# Sequence changes in a nanobody facing an acidic helical surface of ASC

The most distinctive residue of this site is a phenylalanine: a large aromatic side chain on a helix that also carries several aspartates. A binder here has to satisfy grease and negative charge side by side. The target is the apoptosis-associated speck-like protein containing a CARD (ASC) from Clupeoidei, the herring group, and the chain shown may be one domain of it. ASC is best known as an adaptor protein of inflammasomes.

Target sequence: MAVNSLDLLFRTLDDLESEDLKRFRTYLFDSEGNMEGFEPIPKGKLEDSDATDVASKMKEAYGGEGSVKMTLTILRKMNLNNLADKLERDAAESGKREGETVTHSTHAHV

The binder is a nanobody, a single antibody domain that meets its target mainly through three loops, CDR1 to CDR3. Its residues are numbered sequentially along the chain.

Starting nanobody: DVQLQASGGGSVQAGGSLRLSCVASQNILDEALLGWYRQVPGSQRERVALISPVTLRYAGSVEGRFTISRDNAKNSIYLQMNNLKPEDSAVYYCRATLDRGYWGQGTQVTVSS

In silico complex, binder last:
């Protein structure tokens, strides 16, 4: 299953409750959440943005890999470690392309 | 530039069905996050449904009634809208999200009581 960075970002951000998405957007425009070399996204660009808009704007600003790294950083600062762990797993799966589909009785029928 | 052409809108009575189509000018369905949004005048656009090869999401207000689908061979996505209600009346837009967002022109859906 090939999952691009935009899809990974969207799925992660869409799982946030609206209060958490609001906090996430604050980290994006506030300099305290910055990683080295990543500039904040202006607040005006993030106003009323939903998960799709935020994902697109992050990809535009930071590129695919940068967006995933920035999202992980923010989620861990927000203490949303379960979501951060899931994003890390999903990103690793995307890079590997799955050999390990037989863990459950999925349809493996492959 | 990606161009999106939406069609299939129209007027129906409450309880009716419509199917919207959106065709993209380029082969983007495997790369893009694609979806349908709707807007009533004076309001912000609201997301209705999104699809990618691995993602499928619906707004809570349409879940169970609307189905988004894709057809890579035709560079198209669709929105099957069943059990329509007056509150579903809006202009429906398709959107493709890649490096930026690309919007179709929209197609009007009007649901009468």
């Amino acid at each position: 299953m090939a999952v691009n960075s935009l899809d990974l970002l969207f799925r992660t951000l869409d799982d946030l409750e609206s209060e958490d998405l609001k906090r996430f957007r604050t980290y994006l425009f506030d300099s305290e959440g910055n990683m080295e070399g990543f500039e904040p996204i202006p607040k005006g660009k993030l106003e009323d943005s939903d998960a799709t808009d935020v994902a697109s704007k992050m990809k535009e600003a930071y590129g695919g890999e940068g967006s995933v790294k920035m999202t992980l950083t923010i989620l861990r600062k927000m203490n949303l470690n379960n979501l951060a762990d899931k994003l890390e797993r999903d990103a690793a799966e995307s890079g590997k392309r799955e050999g390990e589909t037989v863990t459950h009785s999925t349809h493996a029928h492959v | 530039d990606v161009q999106l052409q939406a069609s299939g809108g129209g007027s129906v009575q409450a309880g009716g069905s419509l199917r919207l189509s959106c065709v993209a000018s380029q082969n983007i369905l495997d790369e893009a996050l694609l979806g349908w949004y709707r807007q009533v005048p004076g309001s912000q656009r609201e997301r209705v449904a999104l699809i990618s090869p691995v993602t499928l999401r619906y707004a809570g207000s349409v879940e169970g009634r609307f189905t988004i689908s894709r057809d890579n061979a035709k560079n198209s996505i669709y929105l099957q809208m069943n059990n329509l209600k007056p509150e579903d009346s809006a202009v429906y837009y398709c959107r493709a999200t890649l490096d930026r967002g690309y919007w179709g022109q929209g197609t009007q859906v009007t649901v009468s009581s």

The phenylalanine is F10 of the target. Near it on the same helix lie L6, D7, R11, D14 and D15, and a second helix contributes T52, D53, S56 and E60. In the starting model, binder residues L33 (CDR1) and L50 (CDR2) rest against F10, while R47 (framework) and R57 (CDR2) form salt bridges with the acids beyond it. R95 (CDR3) pairs with D53.

Structures and outcomes alike are computed: nothing here has been measured at the bench, and each effect on binding is a model's prediction. Each trial is compared with the best design so far, which changes only when a trial improves on it.

## 1. L33F

The swap L33F, in CDR1, is disfavored by the calculation, and the starting design stays in place. L33 packs against the target's L6 and F10, but the model gives no reliable placement for F33. Both side chains are hydrophobic, so the larger aromatic ring may simply suit this spot less well.

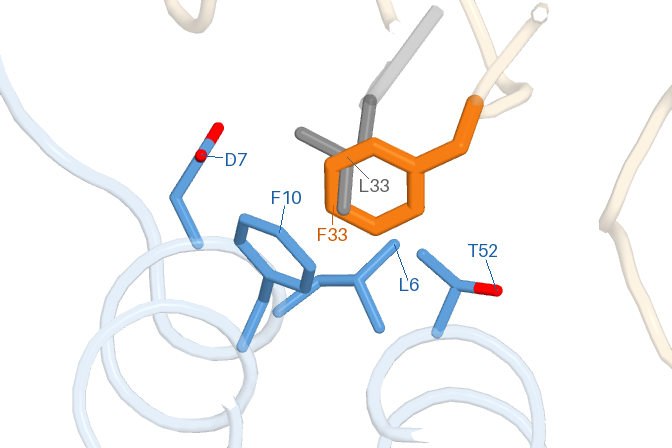
Close-up of L33F, with the old side chain in gray, the new one in orange and target residues L6, D7, F10 and T52 in blue. These views use one predicted model apiece and draw its polar contacts as dashes; the text follows the consensus of the predictions, so the two can differ.

## 2. T97R

With T97R, in CDR3, predicted affinity decreases sharply; the starting design remains the best so far. T97 is a small side chain nestled against the target's L6, T52 and S56. R97 has no dependable modelled position. Although the surface is rich in acids, a long charged side chain is probably too bulky for a place that threonine fills.

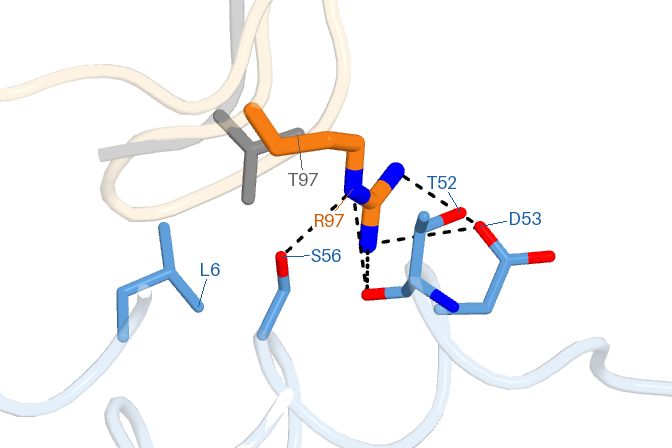
Close-up of T97R, with target residues L6, T52, D53 and S56.

## 3. R95L

The modelled interaction gets weaker when R95L is made in CDR3, so the swap is not carried forward. R95 forms a salt bridge with D53 of the target, whereas L95 cannot be placed with confidence. Leucine has no charge to offer an aspartate, which likely accounts for the loss.

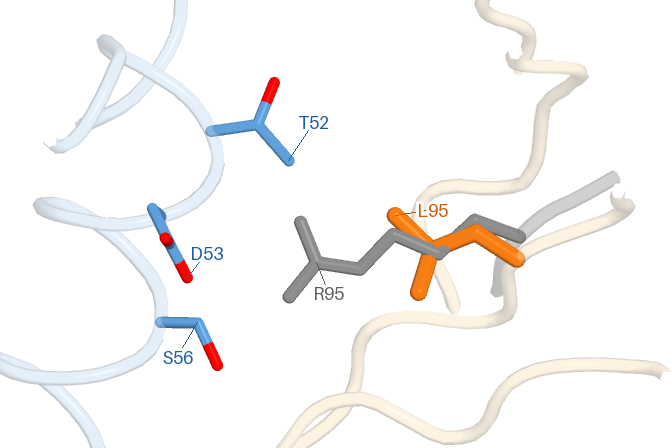
Close-up of R95L, with target residues T52, D53 and S56.

## 4. R57Y

R57Y, in CDR2, is disfavored, and the starting design is kept. R57 does two jobs: it lies against F10 and forms salt bridges with D14 and D15. The pose of Y57 is uncertain. Tyrosine could in principle suit an aromatic neighbor, but it lacks the positive charge that the two acids appear to call for.

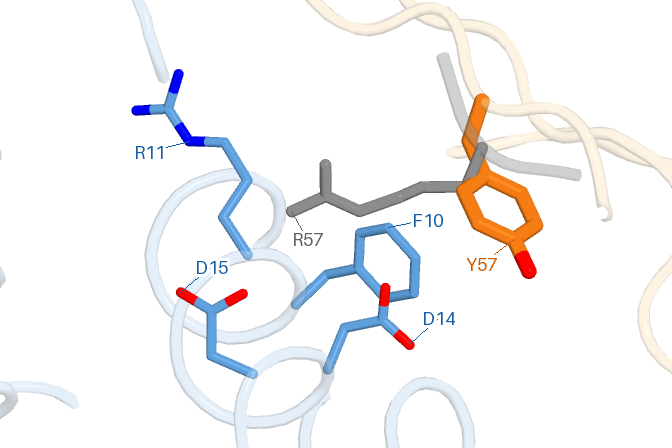
Close-up of R57Y, with target residues F10, R11, D14 and D15.

## 5. L33R, L98F and R100Y

Together, L33R in CDR1 and L98F and R100Y in CDR3 bring a large drop in predicted affinity, leaving the best design so far unchanged. Before the swaps, L33 covers L6 and F10, while L98 and R100 make only light contact around S56. None of the three new side chains has a trustworthy position. Placing a charge where leucine met hydrophobic residues may contribute, but the trial cannot divide the loss among its swaps.

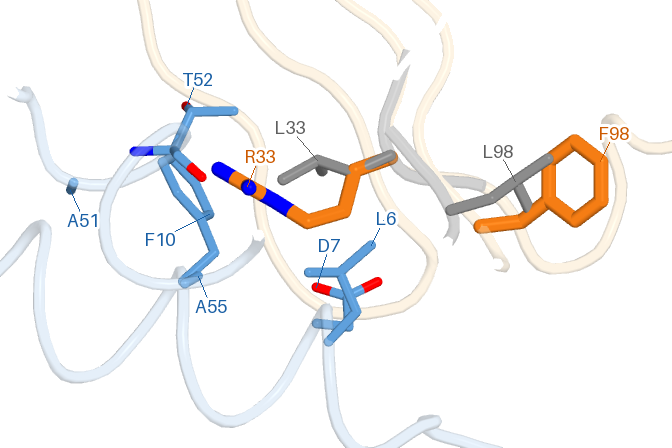
Close-up of L33R and L98F, the variant laid onto the earlier design's pose, with target residues L6, D7, F10, A51, T52 and A55.

## 6. D99N

D99N, in CDR3, leaves predicted affinity about where it was, and the starting design is retained. D99 only grazes the target's S56 and E60; N99 makes a hydrogen bond to S56 through its backbone. Asparagine removes a negative charge near the acidic E60, yet at so light a contact the change seems to matter little.

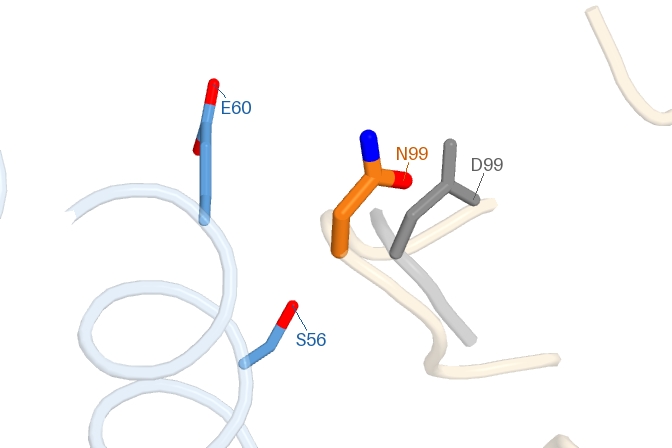
Close-up of D99N, with target residues S56 and E60.

## 7. L50S, R57Y and T97Y

The combination of L50S and R57Y in CDR2 with T97Y in CDR3 is strongly disfavored, and it is set aside. L50 packs on F10, R57 adds its salt bridges to D14 and D15, and T97 sits against L6, T52 and S56. The model places none of the replacements securely. R57Y alone already weakens the prediction in this same design, so it may account for part of the loss; the shares of L50S and T97Y stay unknown.

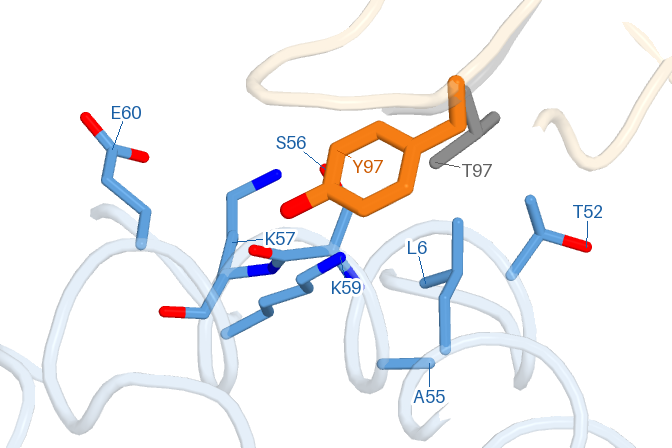
Close-up of T97Y, the variant laid onto the earlier design's pose, with target residues L6, T52, A55, S56, K57, K59 and E60.

## 8. V54N

Predicted affinity increases with V54N, in CDR2, and this variant becomes the best design so far. V54 packs on V3 of the target. N54 turns instead to D7, with hydrogen bonds from both its backbone and its side chain, and L33 now also reaches T52. A polar side chain probably suits an aspartate better than valine does.

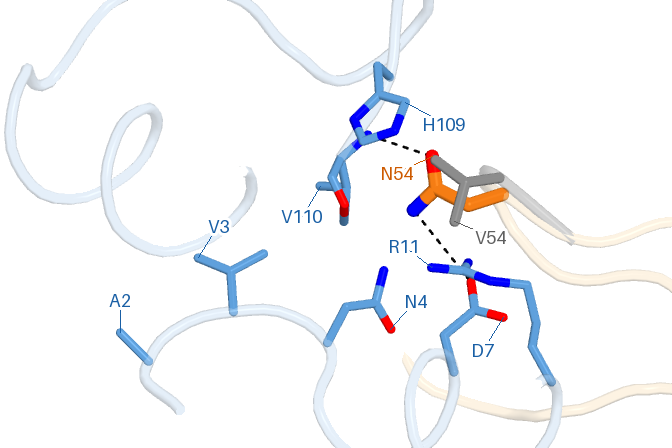
Close-up of V54N, with target residues A2, V3, N4, D7, R11, H109 and V110.

## 9. E31I, P53S and G101S

Made together on the V54N design, E31I in CDR1, P53S in CDR2 and G101S in CDR3 are strongly favored by the calculation, and the variant is carried forward. Residue 31 touches the target only lightly before and after. P53 merely brushes N4 and D7, while S53 hydrogen-bonds to D7; G101 has no lasting contact, while S101 hydrogen-bonds to D53. Elsewhere, R95 gains a salt bridge with D50 and packs on T52, and D99 packs on E60. The added polar contacts with acids plausibly help, but no single swap can claim the gain.

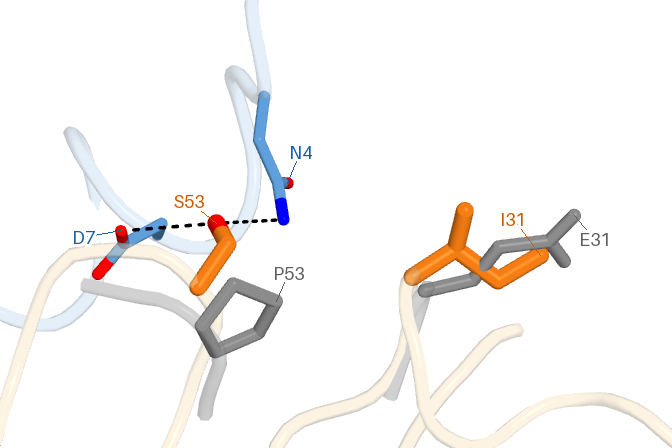
Close-up of P53S and E31I, with target residues N4 and D7.

## 10. S52G

S52G, in CDR2, makes next to no difference to predicted affinity, so the trial 9 design stays. S52 hydrogen-bonds to D7; G52, without a side chain to do so, only skims it. The backbone of S53 now hydrogen-bonds to D7, which may make up for what is lost.

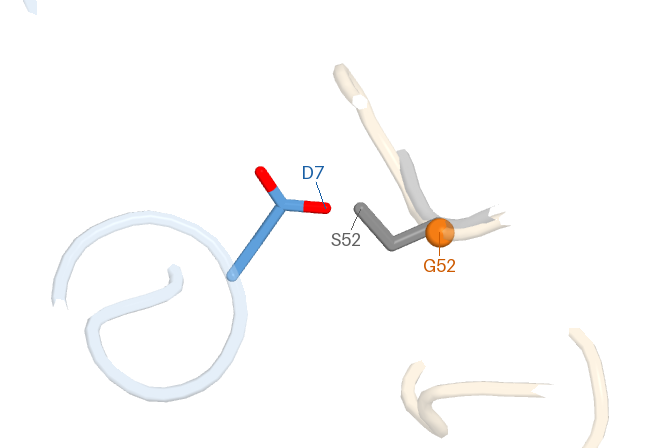
Close-up of S52G, with target residue D7.

## 11. L29V, N54I and T55S

With L29V in CDR1 and N54I and T55S in CDR2, the modelled interaction is essentially as strong as before, and the best design so far is kept. Residue 29 has no steady contact in either version. N54 gives up its backbone hydrogen bond to D7, and I54 packs on V3, D7, L8 and R11. T55 hydrogen-bonds to D7 and packs on F10 and R11, of which S55 keeps only F10. L33 gains contact with D7. Hydrophobic packing may offset the lost polar contacts, though the trial does not separate the swaps.

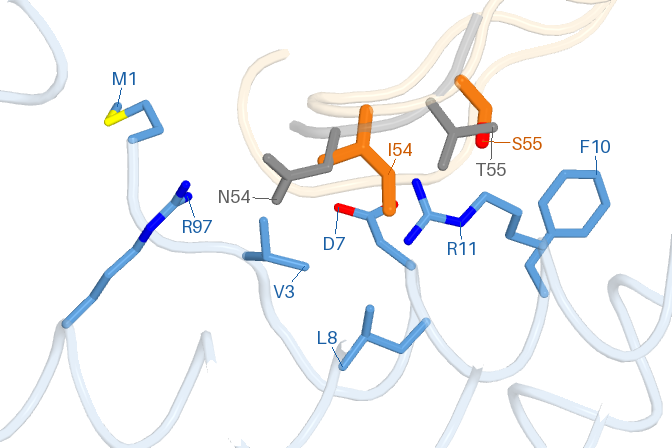
Close-up of N54I and T55S, with target residues M1, V3, D7, L8, F10, R11 and R97.

## 12. S52E, R95K and R100Y

S52E in CDR2, joined by R95K and R100Y in CDR3, lowers predicted affinity by a wide margin; the trial 9 design stands. In that design S52 hydrogen-bonds to D7, R95 bridges D50 and D53 while packing on T52, and R100 reaches S56 through its backbone. All three replacements lack a credible pose. Glutamate would bring negative charge toward D7, a likely source of repulsion, but the effect of each swap is not isolated.

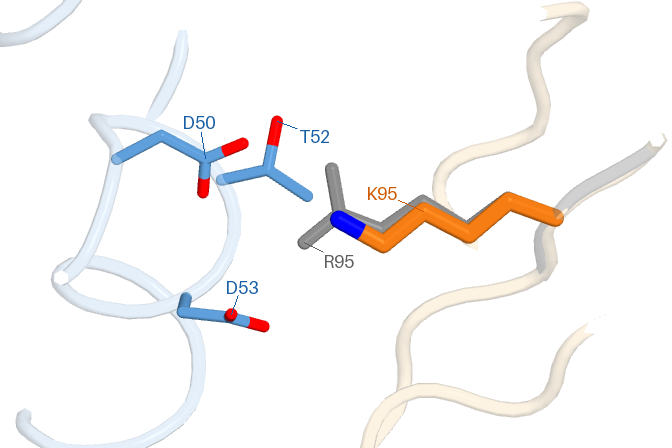
Close-up of R95K, the variant laid onto the earlier design's pose, with target residues D50, T52 and D53.

## 13. L33H, S52G and S101A

The trio of L33H in CDR1, S52G in CDR2 and S101A in CDR3 is heavily disfavored, and nothing is carried forward. L33 packs on L6, F10 and T52, S52 hydrogen-bonds to D7, and S101 to D53; the new residues have no firm placement. S52G alone is nearly neutral in this design, so the loss more likely involves L33H, S101A or their combination. Histidine is more polar than leucine, and alanine cannot replace serine's side-chain hydrogen bond.

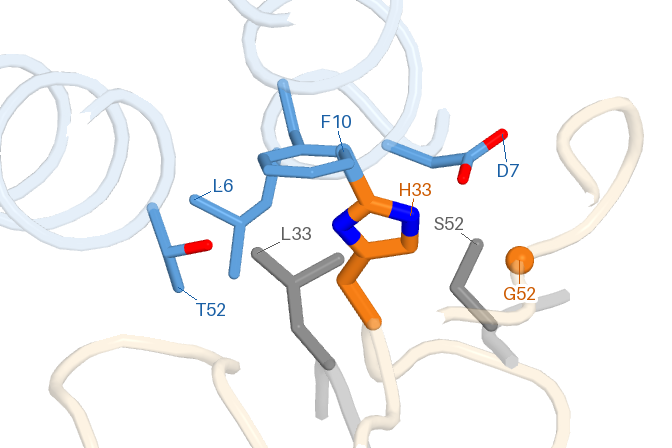
Close-up of L33H and S52G, with target residues L6, D7, F10 and T52.

## 14. L33Y, S52T and L98S

For L33Y in CDR1, S52T in CDR2 and L98S in CDR3 together, predicted affinity falls steeply, and the best design so far does not change. Y33 keeps leucine's contacts with L6, F10 and T52, adds A55, and hydrogen-bonds to the backbone of L6. T52 of the binder still hydrogen-bonds to D7, and S98 keeps the backbone hydrogen bond to S56. R57 gains packing on F10, but T55 loses R11, R95 loses T52, and D99 loses its backbone hydrogen bond to S56. These modest losses do not clearly explain so large a drop.

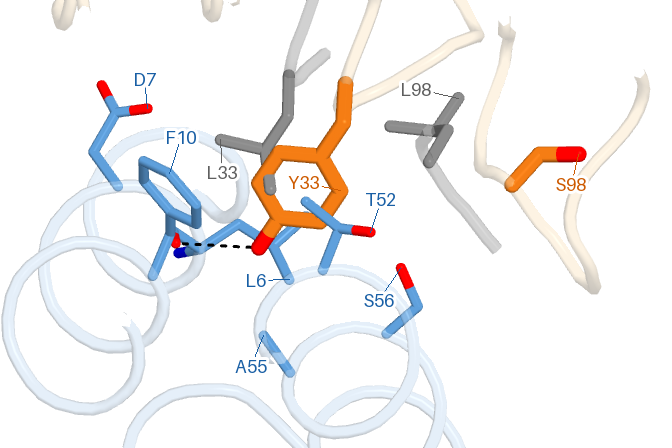
Close-up of L33Y and L98S, with target residues L6, D7, F10, T52, A55 and S56.

## 15. T55S

T55S, in CDR2, is close to neutral in the calculation, and the trial 9 design is retained. S55 keeps threonine's hydrogen bond to D7 and its packing on F10 and R11. Both are small and carry a hydroxyl group, so the similarity is unsurprising.

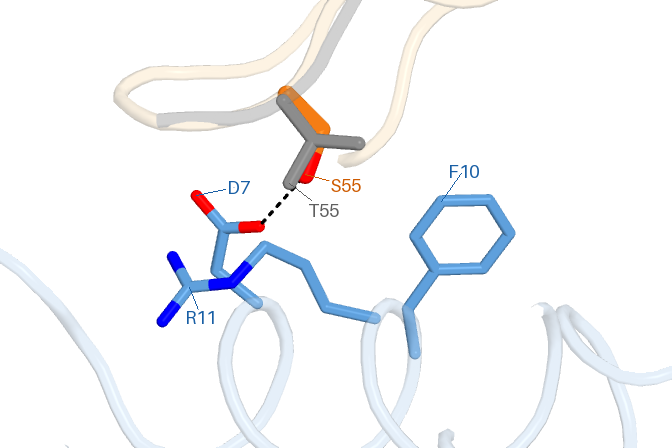
Close-up of T55S, with target residues D7, F10 and R11.

## 16. L33M

L33M, in CDR1, weakens the modelled interaction, so L33 stays. M33 packs on the same target residues as leucine: L6, F10 and T52. The listed contacts therefore give no reason for the loss; they show only that keeping a hydrophobic side chain here is not enough.

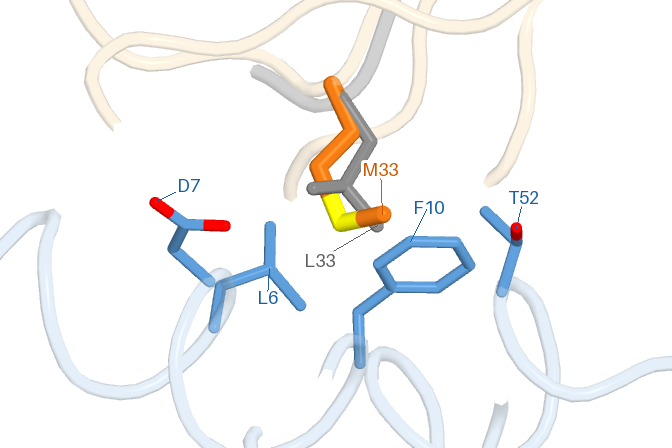
Close-up of L33M, with target residues L6, D7, F10 and T52.

## 17. R95S

Predicted affinity drops greatly with R95S, in CDR3, and the swap is not kept. R95 bridges D50 and D53 and packs on T52, while S95 has no steady contact with the target. D99 also loses its packing on E60. Serine is short and uncharged, so the acids probably lose their partner.

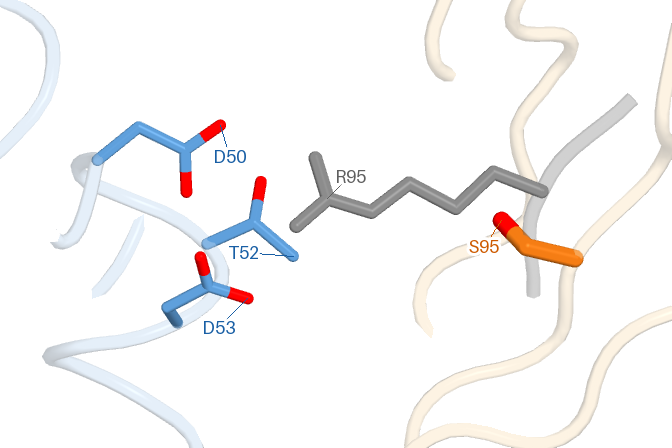
Close-up of R95S, with target residues D50, T52 and D53.

## 18. R57Y in the trial 9 design

Here R57Y, in CDR2, is strongly disfavored, and the best design so far remains as it was. R57 holds salt bridges with D14 and D15, while Y57 has no reliable pose. As in the starting design, the missing positive charge is the likeliest reason.

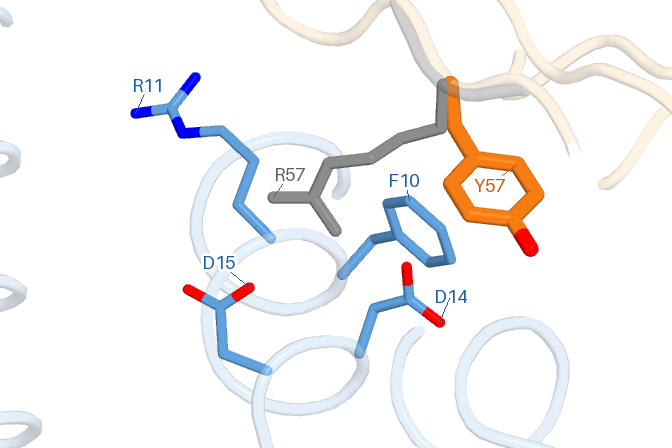
Close-up of R57Y, the variant laid onto the earlier design's pose, with target residues F10, R11, D14 and D15.

## The resulting design

The overall best is the trial 9 design, which differs from the start by E31I, P53S, V54N and G101S. Its predicted affinity is far higher than the starting design's, and its modelled interface is confident.

Final nanobody: DVQLQASGGGSVQAGGSLRLSCVASQNILDIALLGWYRQVPGSQRERVALISSNTLRYAGSVEGRFTISRDNAKNSIYLQMNNLKPEDSAVYYCRATLDRSYWGQGTQVTVSS

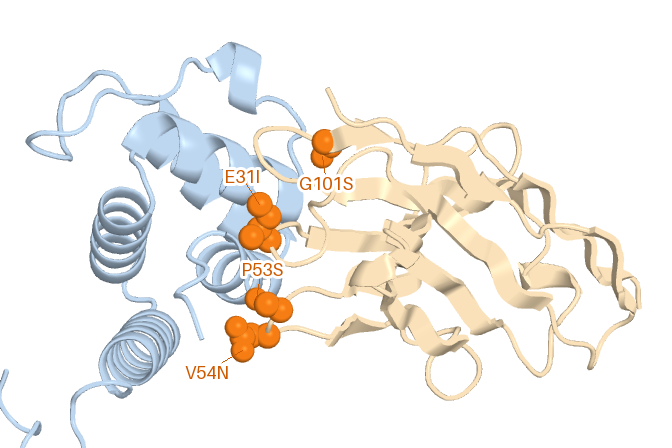
The whole final complex, with the target in pale blue, the binder in pale orange and the side chains that differ from the start as orange spheres.

## What this target wants from a binder

The predictions favor a hydrophobic center ringed by positive and polar groups. At position 33, leucine against L6 and F10 is the choice to keep: phenylalanine and methionine each weaken the prediction alone, and arginine, histidine and tyrosine appear only in combinations that fare badly. L50 also covers F10, but its one replacement, serine, came with other swaps.

Positive charge matters most at positions 57 and 95. Arginine 57 answers D14 and D15, and tyrosine loses out in both designs. Arginine 95 answers D50 and D53; leucine and serine are each disfavored, while lysine is not isolated. R47 also bridges D14, though it is never varied.

Around D7, small polar side chains in CDR2 serve well. Asparagine at 54 improves on valine, while glycine at 52 and serine at 55 are tolerated. Isoleucine at 54 also holds its own in company, so polarity there is not a strict rule. Serines at 53 and 101 belong to a strongly favored combination, without separate proof of either.

In CDR3, the predictions favor a small residue such as threonine at 97 and advise against arginine there. More generally, they counsel against giving up arginines that face acids, and against assuming that a side chain with similar contacts will bind equally well.